Changing a nanobody at the surface of an ArsR-type helix-turn-helix protein

The target is an ArsR-type helix-turn-helix (HTH) domain-containing protein from candidate phyla bacteria, possibly just one domain of it: MNNLQLHEQYLKVLASKKRLHILLYLRRNKLATVNELADAIDLKKQATSKHLRILRLAKIVKPNKKGLFVKYRLALPQEKMVRQVLSVIQ

The binder is a nanobody of 117 residues, and it starts as: QVQLVESGGGLVQAGGSLRLSCAASGIILRSAHMAWYRQDPGKQRALVARISIFGNLYYDDSVKGRFTISRDNAKNTVHLQMNSLKPEDTAVYYCNAASLALNAEYWGQGTQVTVSS

This is the structural model for those sequences.
Amino acid sequence: MNNLQLHEQYLKVLASKKRLHILLYLRRNKLATVNELADAIDLKKQATSKHLRILRLAKIVKPNKKGLFVKYRLALPQEKMVRQVLSVIQ
Amino acid sequence: QVQLVESGGGLVQAGGSLRLSCAASGIILRSAHMAWYRQDPGKQRALVARISIFGNLYYDDSVKGRFTISRDNAKNTVHLQMNSLKPEDTAVYYCNAASLALNAEYWGQGTQVTVSS
């Protein structure tokens, strides 16, 4: 797979209003459960979990198990492309 | 069927070196985020080193300057060169691959690293 195909794959991950909404919410709130994110982006839990899986596999978000709950955060270190996209959107 | 197989662990004296290898089948590592994690008893797996699909490197502060992650695309393997080993480096080390193309994350069985003083 060449470099353009890899970049296209990542741009496609970011080309989703709901996934961008998740990332902006996490930038503002630092940590969130699936239920909190589902409420914030106006989706059912299952649909929200599917978006989170895509973001997790791309290493853009990180799950942290804390007691009984899994809370998500933006991954650190973050890929430069992701940081730049988030810097230009509100 | 994806499989990750770690090798290269073992017993080594403090100050020594080990080279961990992770051989992959069923997945092309060039297209995956690859990482090494460690696990201490009763704790969650902790990231030690990562190489992104773009080649960007990350190291935990405790291993910077001592450990080097690398990927050999021709052999479809990822390595962790562990130099200047300390007793606190003793743990089970796991290879990890995350693939958007396969919509999955994979783990190896783990390899024990033991560093004696």
């Amino acid at each position: 797979m060449n470099n353009l195909q890899l970049h296209e794959q990542y741009l496609k991950v970011l080309a989703s209003k709901k996934r961008l909404h998740i990332l902006l919410y996490l930038r503002r709130n630092k940590l969130a459960t699936v239920n909190e994110l589902a409420d914030a982006i106006d989706l059912k839990k299952q649909a929200t979990s599917k978006h989170l899986r895509i973001l997790r596999l791309a290493k853009i978000v990180k799950p942290n198990k804390k007691g009984l709950f899994v809370k998500y955060r933006l991954a650190l270190p973050q890929e430069k492309m992701v940081r730049q996209v988030l810097s230009v959107i509100q | 069927q994806v499989q990750l197989v770690e090798s290269g662990g073992g017993l080594v004296q403090a100050g020594g070196s080990l080279r961990l290898s992770c051989a992959a089948s069923g997945i092309i590592l060039r297209s995956a985020h690859m990482a090494w994690y460690r696990q201490d008893p009763g704790k969650q797996r902790a990231l030690v080193a990562r190489i992104s699909i773009f080649g960007n490197l990350y190291y935990d502060d405790s291993v910077k300057g001592r450990f080097t992650i690398s990927r050999d695309n021709a052999k479809n393997t990822v390595h962790l060169q562990m130099n200047s080993l300390k007793p606190e480096d003793t743990a089970v080390y796991y290879c990890n691959a995350a693939s958007l193309a396969l919509n999955a994350e994979y783990w190896g069985q783990g390899t024990q690293v033991t560093v004696s003083s």

The site on the target combines a helical stretch (Leu6, His7, Gln9, Tyr10, Val13), a second helical patch (Arg53, Arg56, Leu57, Ala58) and loop residues (Met1, Lys59, and Leu76 to Glu79). It offers nonpolar surface along with both kinds of charge, and the nanobody meets it with all three of its binding loops, CDR1, CDR2 and CDR3. Residues are numbered sequentially along each chain, not by an antibody scheme.

All the structures and effects described here are computed predictions of the interface, not measurements. Each trial changes the nanobody and is compared with the baseline, the best design up to that point.

Trial 1 is S52T/F54M, in CDR2. The nanobody's Ser52 hydrogen-bonds to the target's Glu79, and Phe54 rests against target His7, Tyr10 and Glu79. The pair is predicted to weaken binding severely, and the model cannot place the variant with confidence. Threonine keeps the hydroxyl but adds a branch, while methionine replaces a flat ring with a flexible chain. Either could disturb the fit.

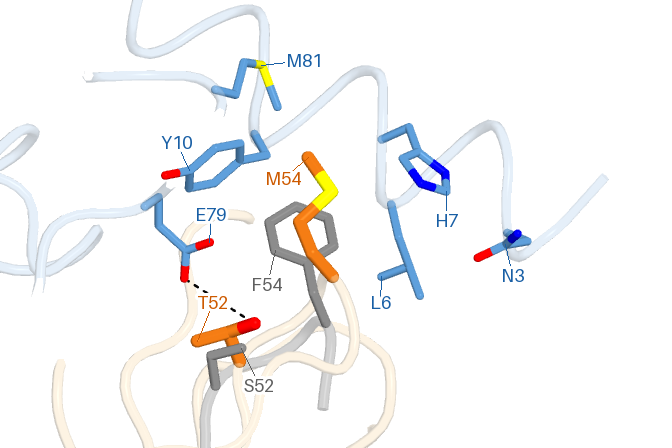
S52T/F54M near target His7, Tyr10 and Glu79, with old side chains in gray, new ones in orange and target residues in blue. Dashes in these pictures mark polar contacts in a single prediction; the text follows the consensus of the predictions, so the two can differ.

Trial 2, N103V/A104Y, moves to CDR3. Asn103 hydrogen-bonds to the target's Arg53 through both backbone and side chain, and Ala104 only grazes target Arg53 and Leu57. Predicted binding is greatly reduced, with no reliable docked structure. Valine cannot make the side-chain hydrogen bond, and tyrosine may need more room than the alanine's position allows.

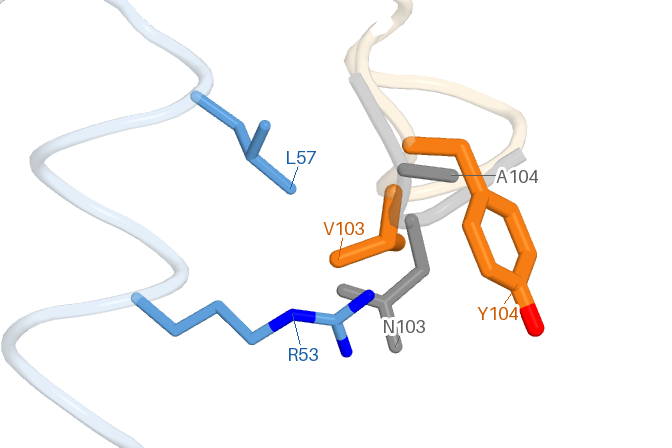
N103V/A104Y beside target Arg53 and Leu57.

Trial 3 is H33F, in CDR1. His33 lies against the target's Tyr10, Ala58 and Lys59, with hydrogen bonds to Tyr10 and the backbone of Ala58. This change is predicted to strengthen binding, and it enters the baseline. Phe33 touches the same three residues without the hydrogen bonds, and the nanobody's Arg50 now leans on Lys59. The spot apparently values a nonpolar ring over a polar one. A buried hydrogen bond may do little more than repay the cost of stripping water from its partners.

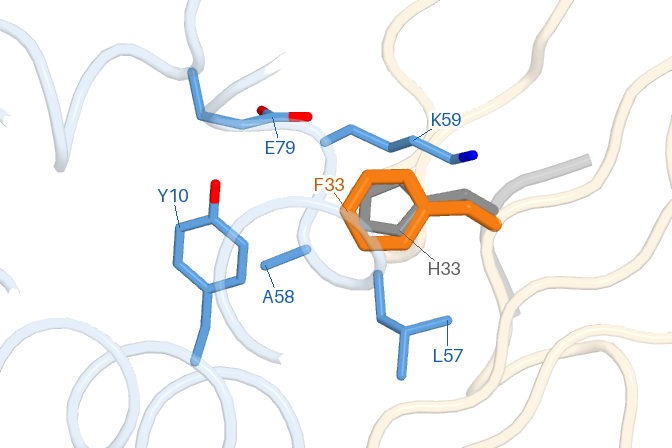
H33F among target Tyr10, Ala58 and Lys59.

Trial 4 tests S52N, at the serine that bonds to the target's Glu79. The predicted effect is negative. Asn52 still hydrogen-bonds to Glu79, but the neighboring nanobody residue Asn56 loses its own bond to that glutamate. The larger amide probably upsets an arrangement in which two side chains share one partner.

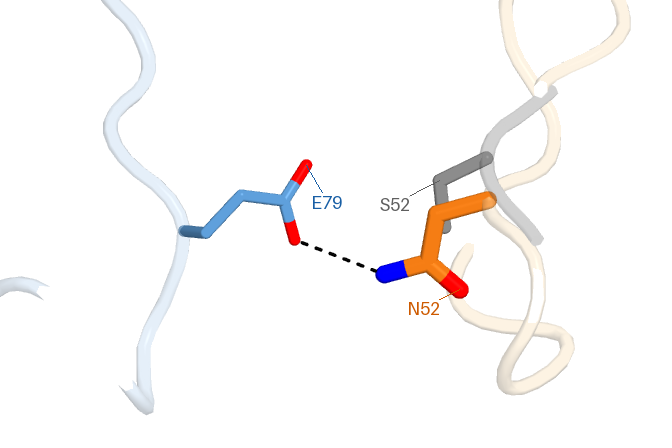
S52N next to target Glu79.

Trial 5 is F33Q/S99L. Phe33 covers the target's Tyr10, Ala58 and Lys59, while Ser99 in CDR3 just brushes target Leu57. Together the changes are predicted to be highly damaging, and the binding position becomes uncertain. Putting a flexible polar chain in place of the ring plausibly spoils the packing, although the added bulk of Leu99 could also contribute.

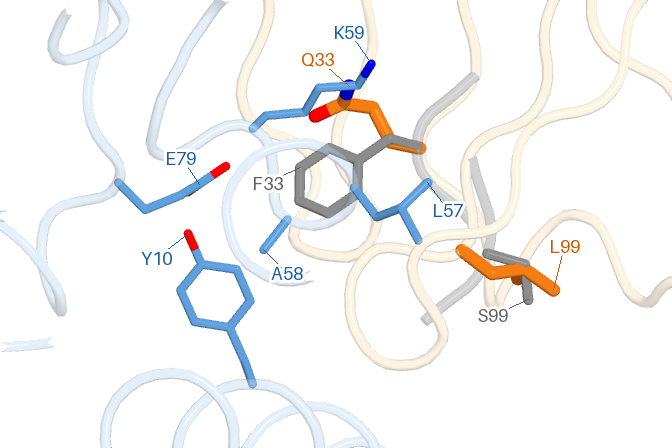
F33Q/S99L, laid onto the earlier design's pose, near target Tyr10, Leu57, Ala58 and Lys59.

Trial 6 is E105M. Glu105, in CDR3, forms salt bridges with the target's Arg56 and Lys59. This single change is predicted to diminish binding sharply, leaving no trustworthy pose. Methionine has a similar reach but no charge, so the likely lesson is that these two basic residues need an acidic partner.

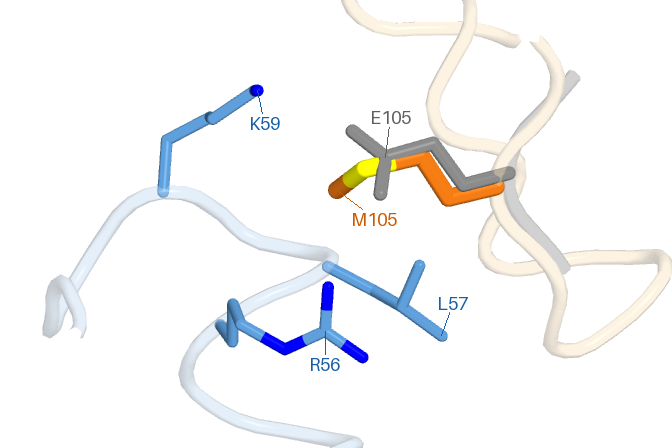
E105M near target Arg56, Leu57 and Lys59.

Trial 7 combines F54H/L100S. Phe54 sits against the target's His7, Tyr10 and Glu79, and Leu100 in CDR3 nestles among target Gln9, Val13, Leu57 and Ala58. The predicted effect is strongly negative, and the model finds no convincing arrangement of the complex. Both replacements are smaller and more polar, so two patches of nonpolar contact probably suffer at once.

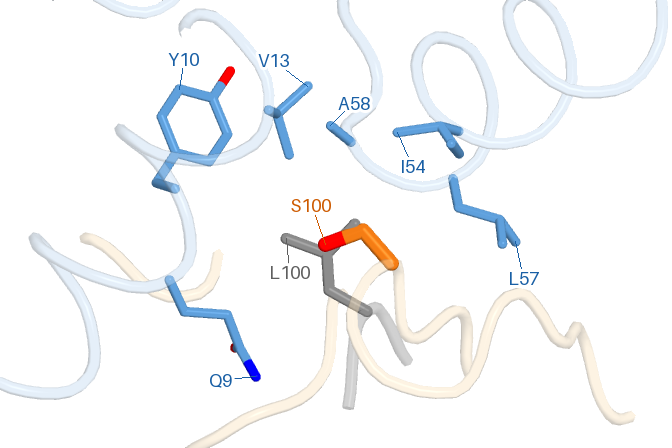
L100S, laid onto the earlier design's pose, among target Gln9, Val13, Leu57 and Ala58.

Trial 8 is S31N/I53M. Ser31 in CDR1 touches the target's Met1, and Ile53 in CDR2 touches target Tyr10. Predicted binding is improved, and both changes are carried forward. Asn31 packs against target Leu6, which Met53 only skims, and the nanobody's Asn56 trades its hydrogen bond to Glu79 for one to the backbone of Gln78. The loops may be settling into a better fit, but these contacts do not clearly explain the gain or say which change brings it.

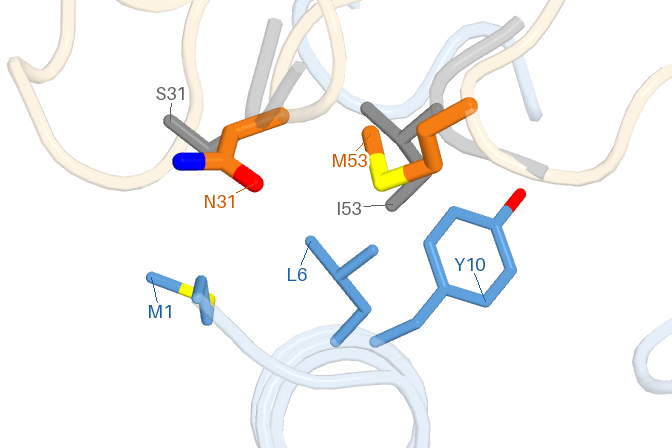
S31N/I53M near target Met1, Leu6 and Tyr10.

Trial 9 is N31L/N103T. In the baseline, Asn31 contacts the target's Leu6, and the backbone of Asn103 bonds to target Arg53. The combination is predicted to weaken binding greatly. Leu31 reaches both Met1 and Leu6, Thr103 keeps the backbone bond, and the nanobody's Asn56 switches from Gln78 back to Glu79. Little is visibly lost, so the cause is unclear. Threonine, like the valine tried earlier, branches close to the backbone and may suit position 103 poorly.

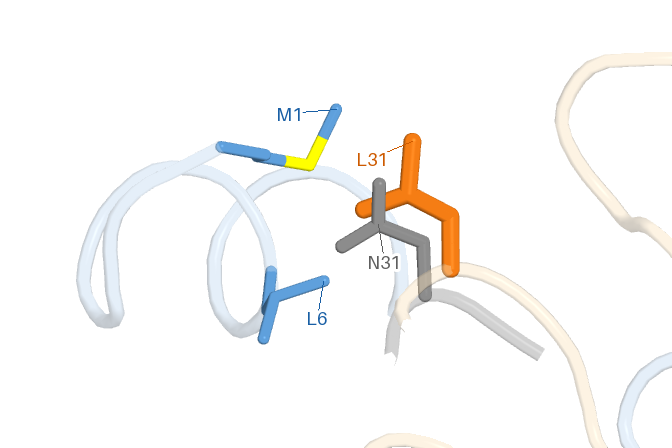
N31L beside target Met1 and Leu6.

Trial 10 is F54V/L100R. Phe54 now spans the target's Leu6, His7, Tyr10 and Glu79, and Leu100 still lies among target Gln9, Val13, Leu57 and Ala58. Predicted binding falls steeply, and no pose is dependable. Valine is probably too short to cover what the ring covers, and arginine would push a charge into a largely nonpolar patch.

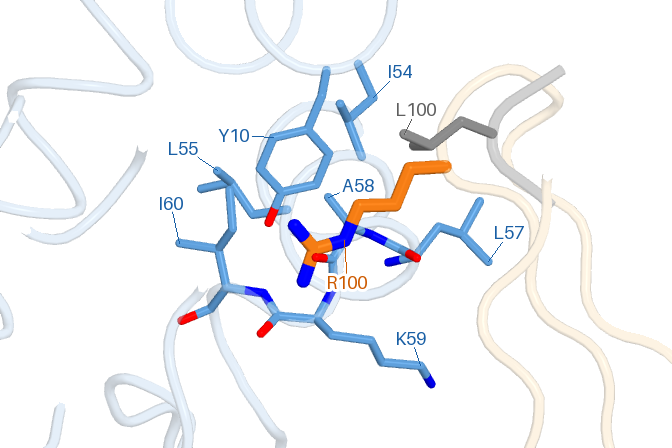
L100R, laid onto the earlier design's pose, near target Tyr10, Leu57, Ala58 and Lys59.

Trial 11, S52E/F54L, replaces the serine bonded to the target's Glu79 and the ring that spans target Leu6, His7, Tyr10 and Glu79. It is predicted to be very damaging. Glu52 presses against Glu79, negative charge beside negative charge, and Leu54 retains only His7. Other contacts rearrange, including new hydrogen bonds from the nanobody's Met53 backbone to Glu79 and from its Asn96 to Lys59. These apparently cannot offset the repulsion and the lost packing.

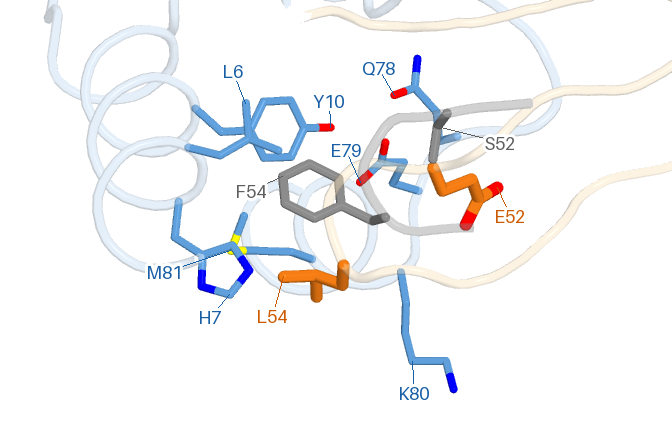
S52E/F54L near target Leu6, His7, Tyr10 and Glu79.

Trial 12 is M53Y/L100M. Met53 has only a glancing contact with the target's Leu6, while Leu100 fits against target Gln9, Val13, Leu57 and Ala58. The pair is predicted to diminish binding substantially. Tyr53 does pack on Leu6, and Met100 gains Tyr10 while giving up Leu57. Nearby, the nanobody's Phe54 loses touch with Glu79, and Asn56 again swaps Gln78 for Glu79. The tyrosine may displace CDR2, or methionine may fill the leucine's place less snugly.

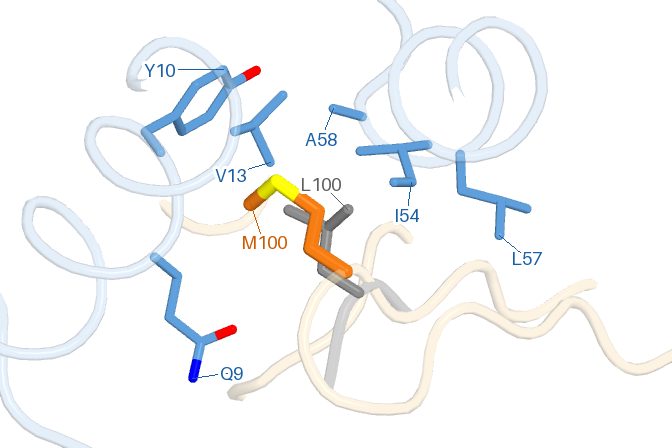
L100M among target Gln9, Tyr10, Val13, Leu57 and Ala58.

Trial 13 is M34V/N56L. Met34 in CDR1 has no steady contact with the target. Asn56 in CDR2 touches target Pro77 and hydrogen-bonds to the backbone of Gln78. These changes are predicted to boost binding, and both join the baseline. Leu56 lies along Pro77, Gln78 and Glu79, Val34 stays out of the interface, and Asn103 regains its side-chain bond to Arg53. Broader packing on the target's loop is a plausible reason, but an indirect effect of Val34 on the nanobody's shape cannot be excluded.

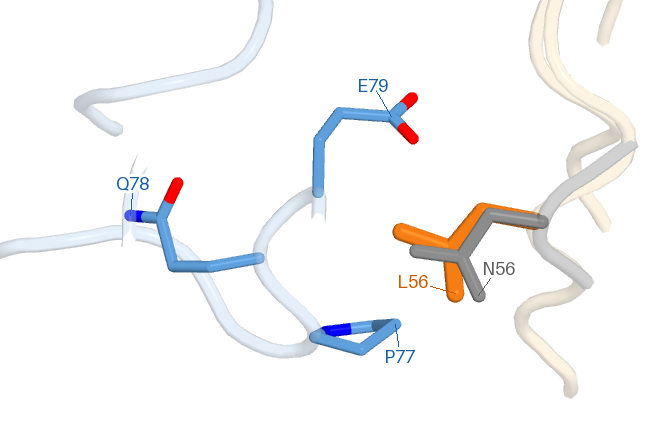
N56L against target Pro77, Gln78 and Glu79.

Trial 14 is F33V/S99T, at the ring covering the target's Tyr10, Ala58 and Lys59 and the serine at the edge of target Leu57. Predicted binding is much reduced. Val33 reaches only Lys59, and Thr99 touches Leu57 as lightly as serine does. The nanobody's Met53 picks up contact with Tyr10 as Leu100 loses it. The shrunken footprint at position 33 is the likelier cause, suggesting that being nonpolar is not enough there.

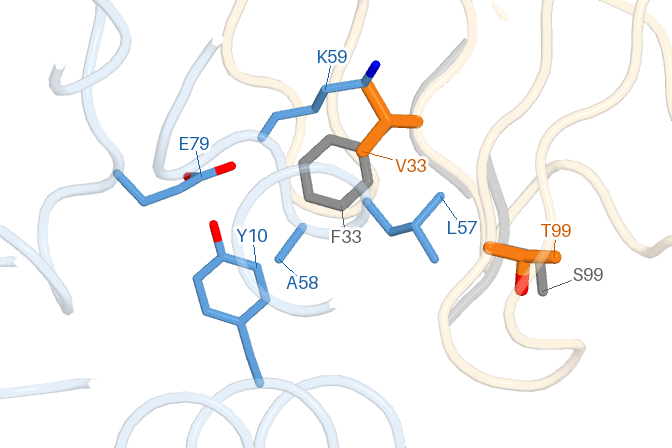
F33V/S99T near target Tyr10, Leu57, Ala58 and Lys59.

Trial 15 is L56V/E105R. Leu56 runs along the target's Pro77 to Glu79, and Glu105 pairs with target Arg56 and Lys59. The predicted effect is large and negative, and the variant cannot be docked with confidence. Arginine would set a positive charge against two others, which fits the result for E105M. The shorter valine may also give up packing.

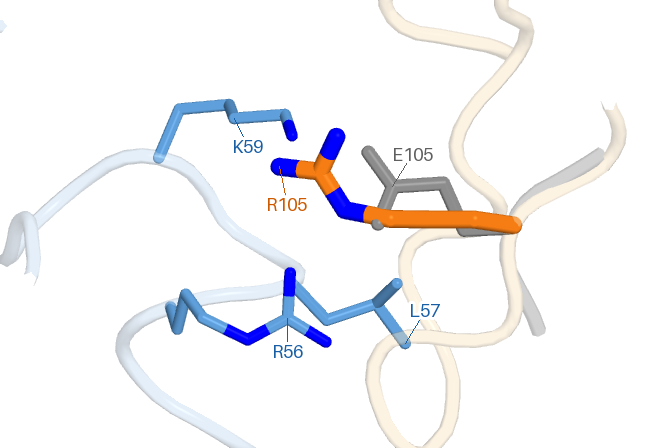
E105R, laid onto the earlier design's pose, near target Arg56 and Lys59.

Trial 16 is S52E/N103D. Ser52 bonds to the target's Glu79, and Asn103 to target Arg53. The changes are predicted to weaken binding markedly, and the nanobody shifts on the target. Asp103 forms a salt bridge with Arg53, but Glu52 again sits against Glu79, even as it bonds to the backbone of target Lys80. Asn31 comes away from Met1 and Leu6, and Phe33 from Lys59. Repulsion at position 52 probably outweighs any benefit, so the value of Asp103 alone remains open.

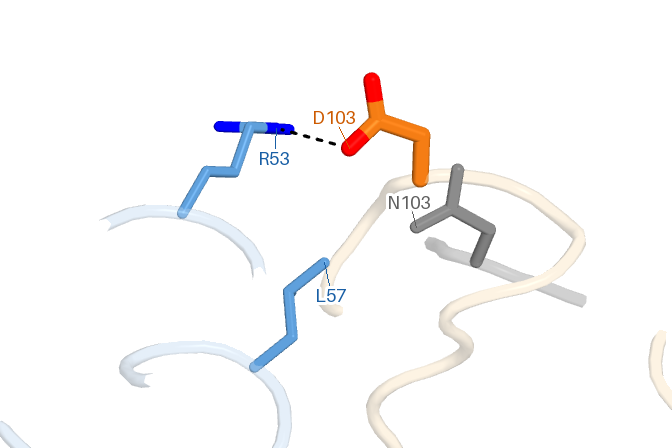
N103D beside target Arg53 and Leu57.

Trial 17 is N31Y/R50L. Asn31 touches the target's Met1 and Leu6, and Arg50 in CDR2 rests on target Lys59 despite their shared positive charge. Predicted binding drops by a wide margin. Tyr31 keeps both contacts and adds a hydrogen bond to the Met1 backbone, and Leu50 touches Lys59 without the repulsion. The nanobody's Met53 gains packing on Leu6 and Tyr10, while Leu56 loses Gln78. Most of this looks helpful, so the contacts leave the result unexplained.

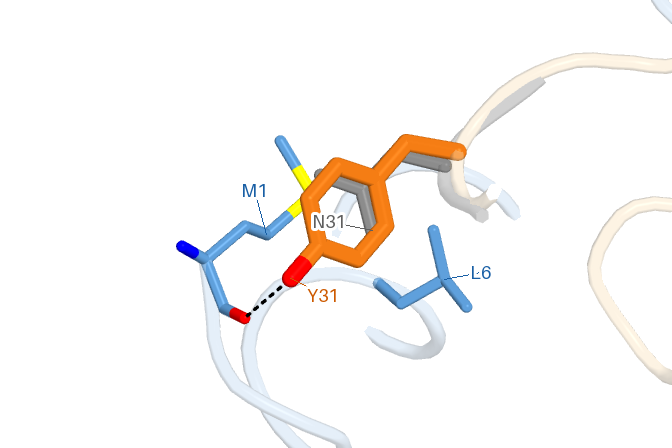
N31Y beside target Met1 and Leu6.

Trial 18 is F33L/S52D. Phe33 packs against the target's Tyr10, Ala58 and Lys59, and Ser52 donates its hydrogen bond to target Glu79. This pair is predicted to be severely damaging, with no well-defined complex. Aspartate would face Glu79 with the same charge, and leucine lacks the flat face of a ring. Either might account for the loss.

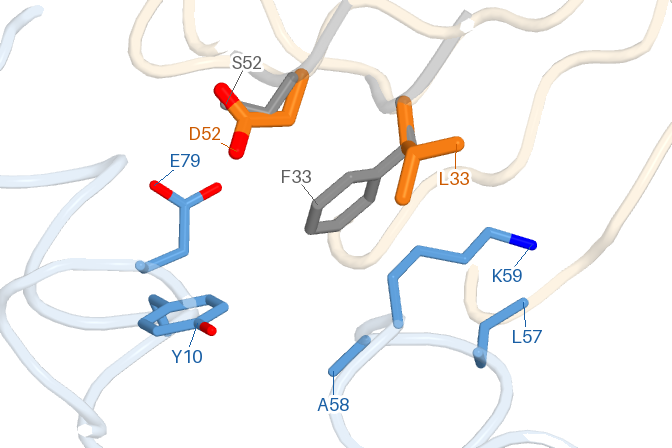
F33L/S52D, laid onto the earlier design's pose, near target Tyr10, Ala58, Lys59 and Glu79.

Trial 19 is S52K, replacing the hydroxyl that bonds to the target's Glu79 with a long, positive side chain. It is predicted to diminish binding greatly. Lys52 touches Glu79 but forms no salt bridge. The nanobody's Asn31 leaves Met1 and Leu6 for a hydrogen bond to target Gln5, and Phe54 loses Leu6. An opposite charge seems to be of little use without the right geometry. Every replacement tried here is larger than serine, which suggests that space is limiting.

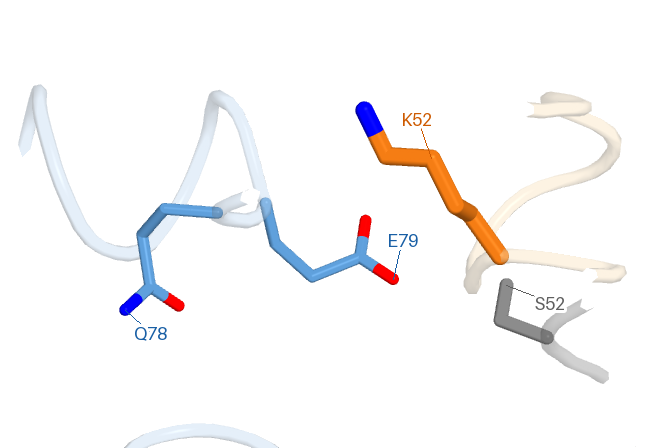
S52K near target Gln78 and Glu79.

The best design overall comes from trial 13 and carries S31N/H33F/M34V/I53M/N56L. Its modelled interface is confident, and its predicted binding is much stronger than that of the starting nanobody. Its sequence is: QVQLVESGGGLVQAGGSLRLSCAASGIILRNAFVAWYRQDPGKQRALVARISMFGLLYYDDSVKGRFTISRDNAKNTVHLQMNSLKPEDTAVYYCNAASLALNAEYWGQGTQVTVSS

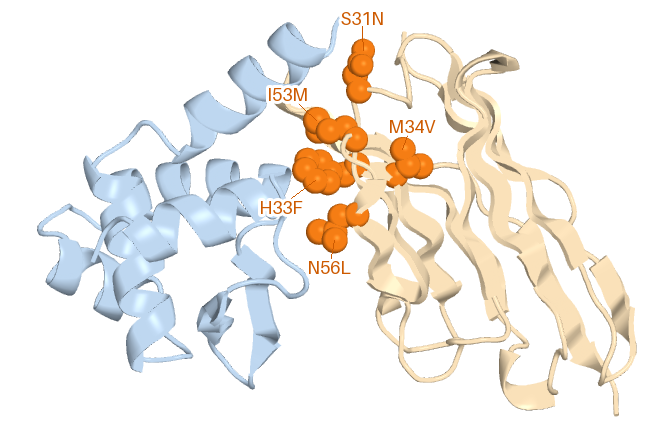
The whole final complex, with the target in pale blue, the nanobody in pale orange and the side chains that differ from the start as orange spheres.

For this target, the predictions favor a nonpolar center flanked by well-placed polar contacts. The center is three nanobody side chains around the target's Tyr10: Phe33, which also covers Ala58 and Lys59, Phe54, which reaches Leu6, His7 and Glu79, and Leu100, which meets Gln9, Val13, Leu57 and Ala58. Phenylalanine's advantage over histidine at 33 is shown by a single change, whereas positions 54 and 100 are tested only in pairs. The favored design also lays Leu56 and Tyr58 against the target's Pro77 loop and Asn31 against Met1 and Leu6.

On the flanks, the predictions favor an acidic residue at 105 for the target's Arg56 and Lys59, a small serine at 52 for Glu79, and keeping Asn103 bonded to Arg53. They argue against removing or reversing the charge at 105, putting anything larger or charged at 52, and giving up the rings at 33 and 54 or the leucine at 100. They also advise caution with bulky additions at 31 and 53, where variants gain contacts and still lose predicted binding.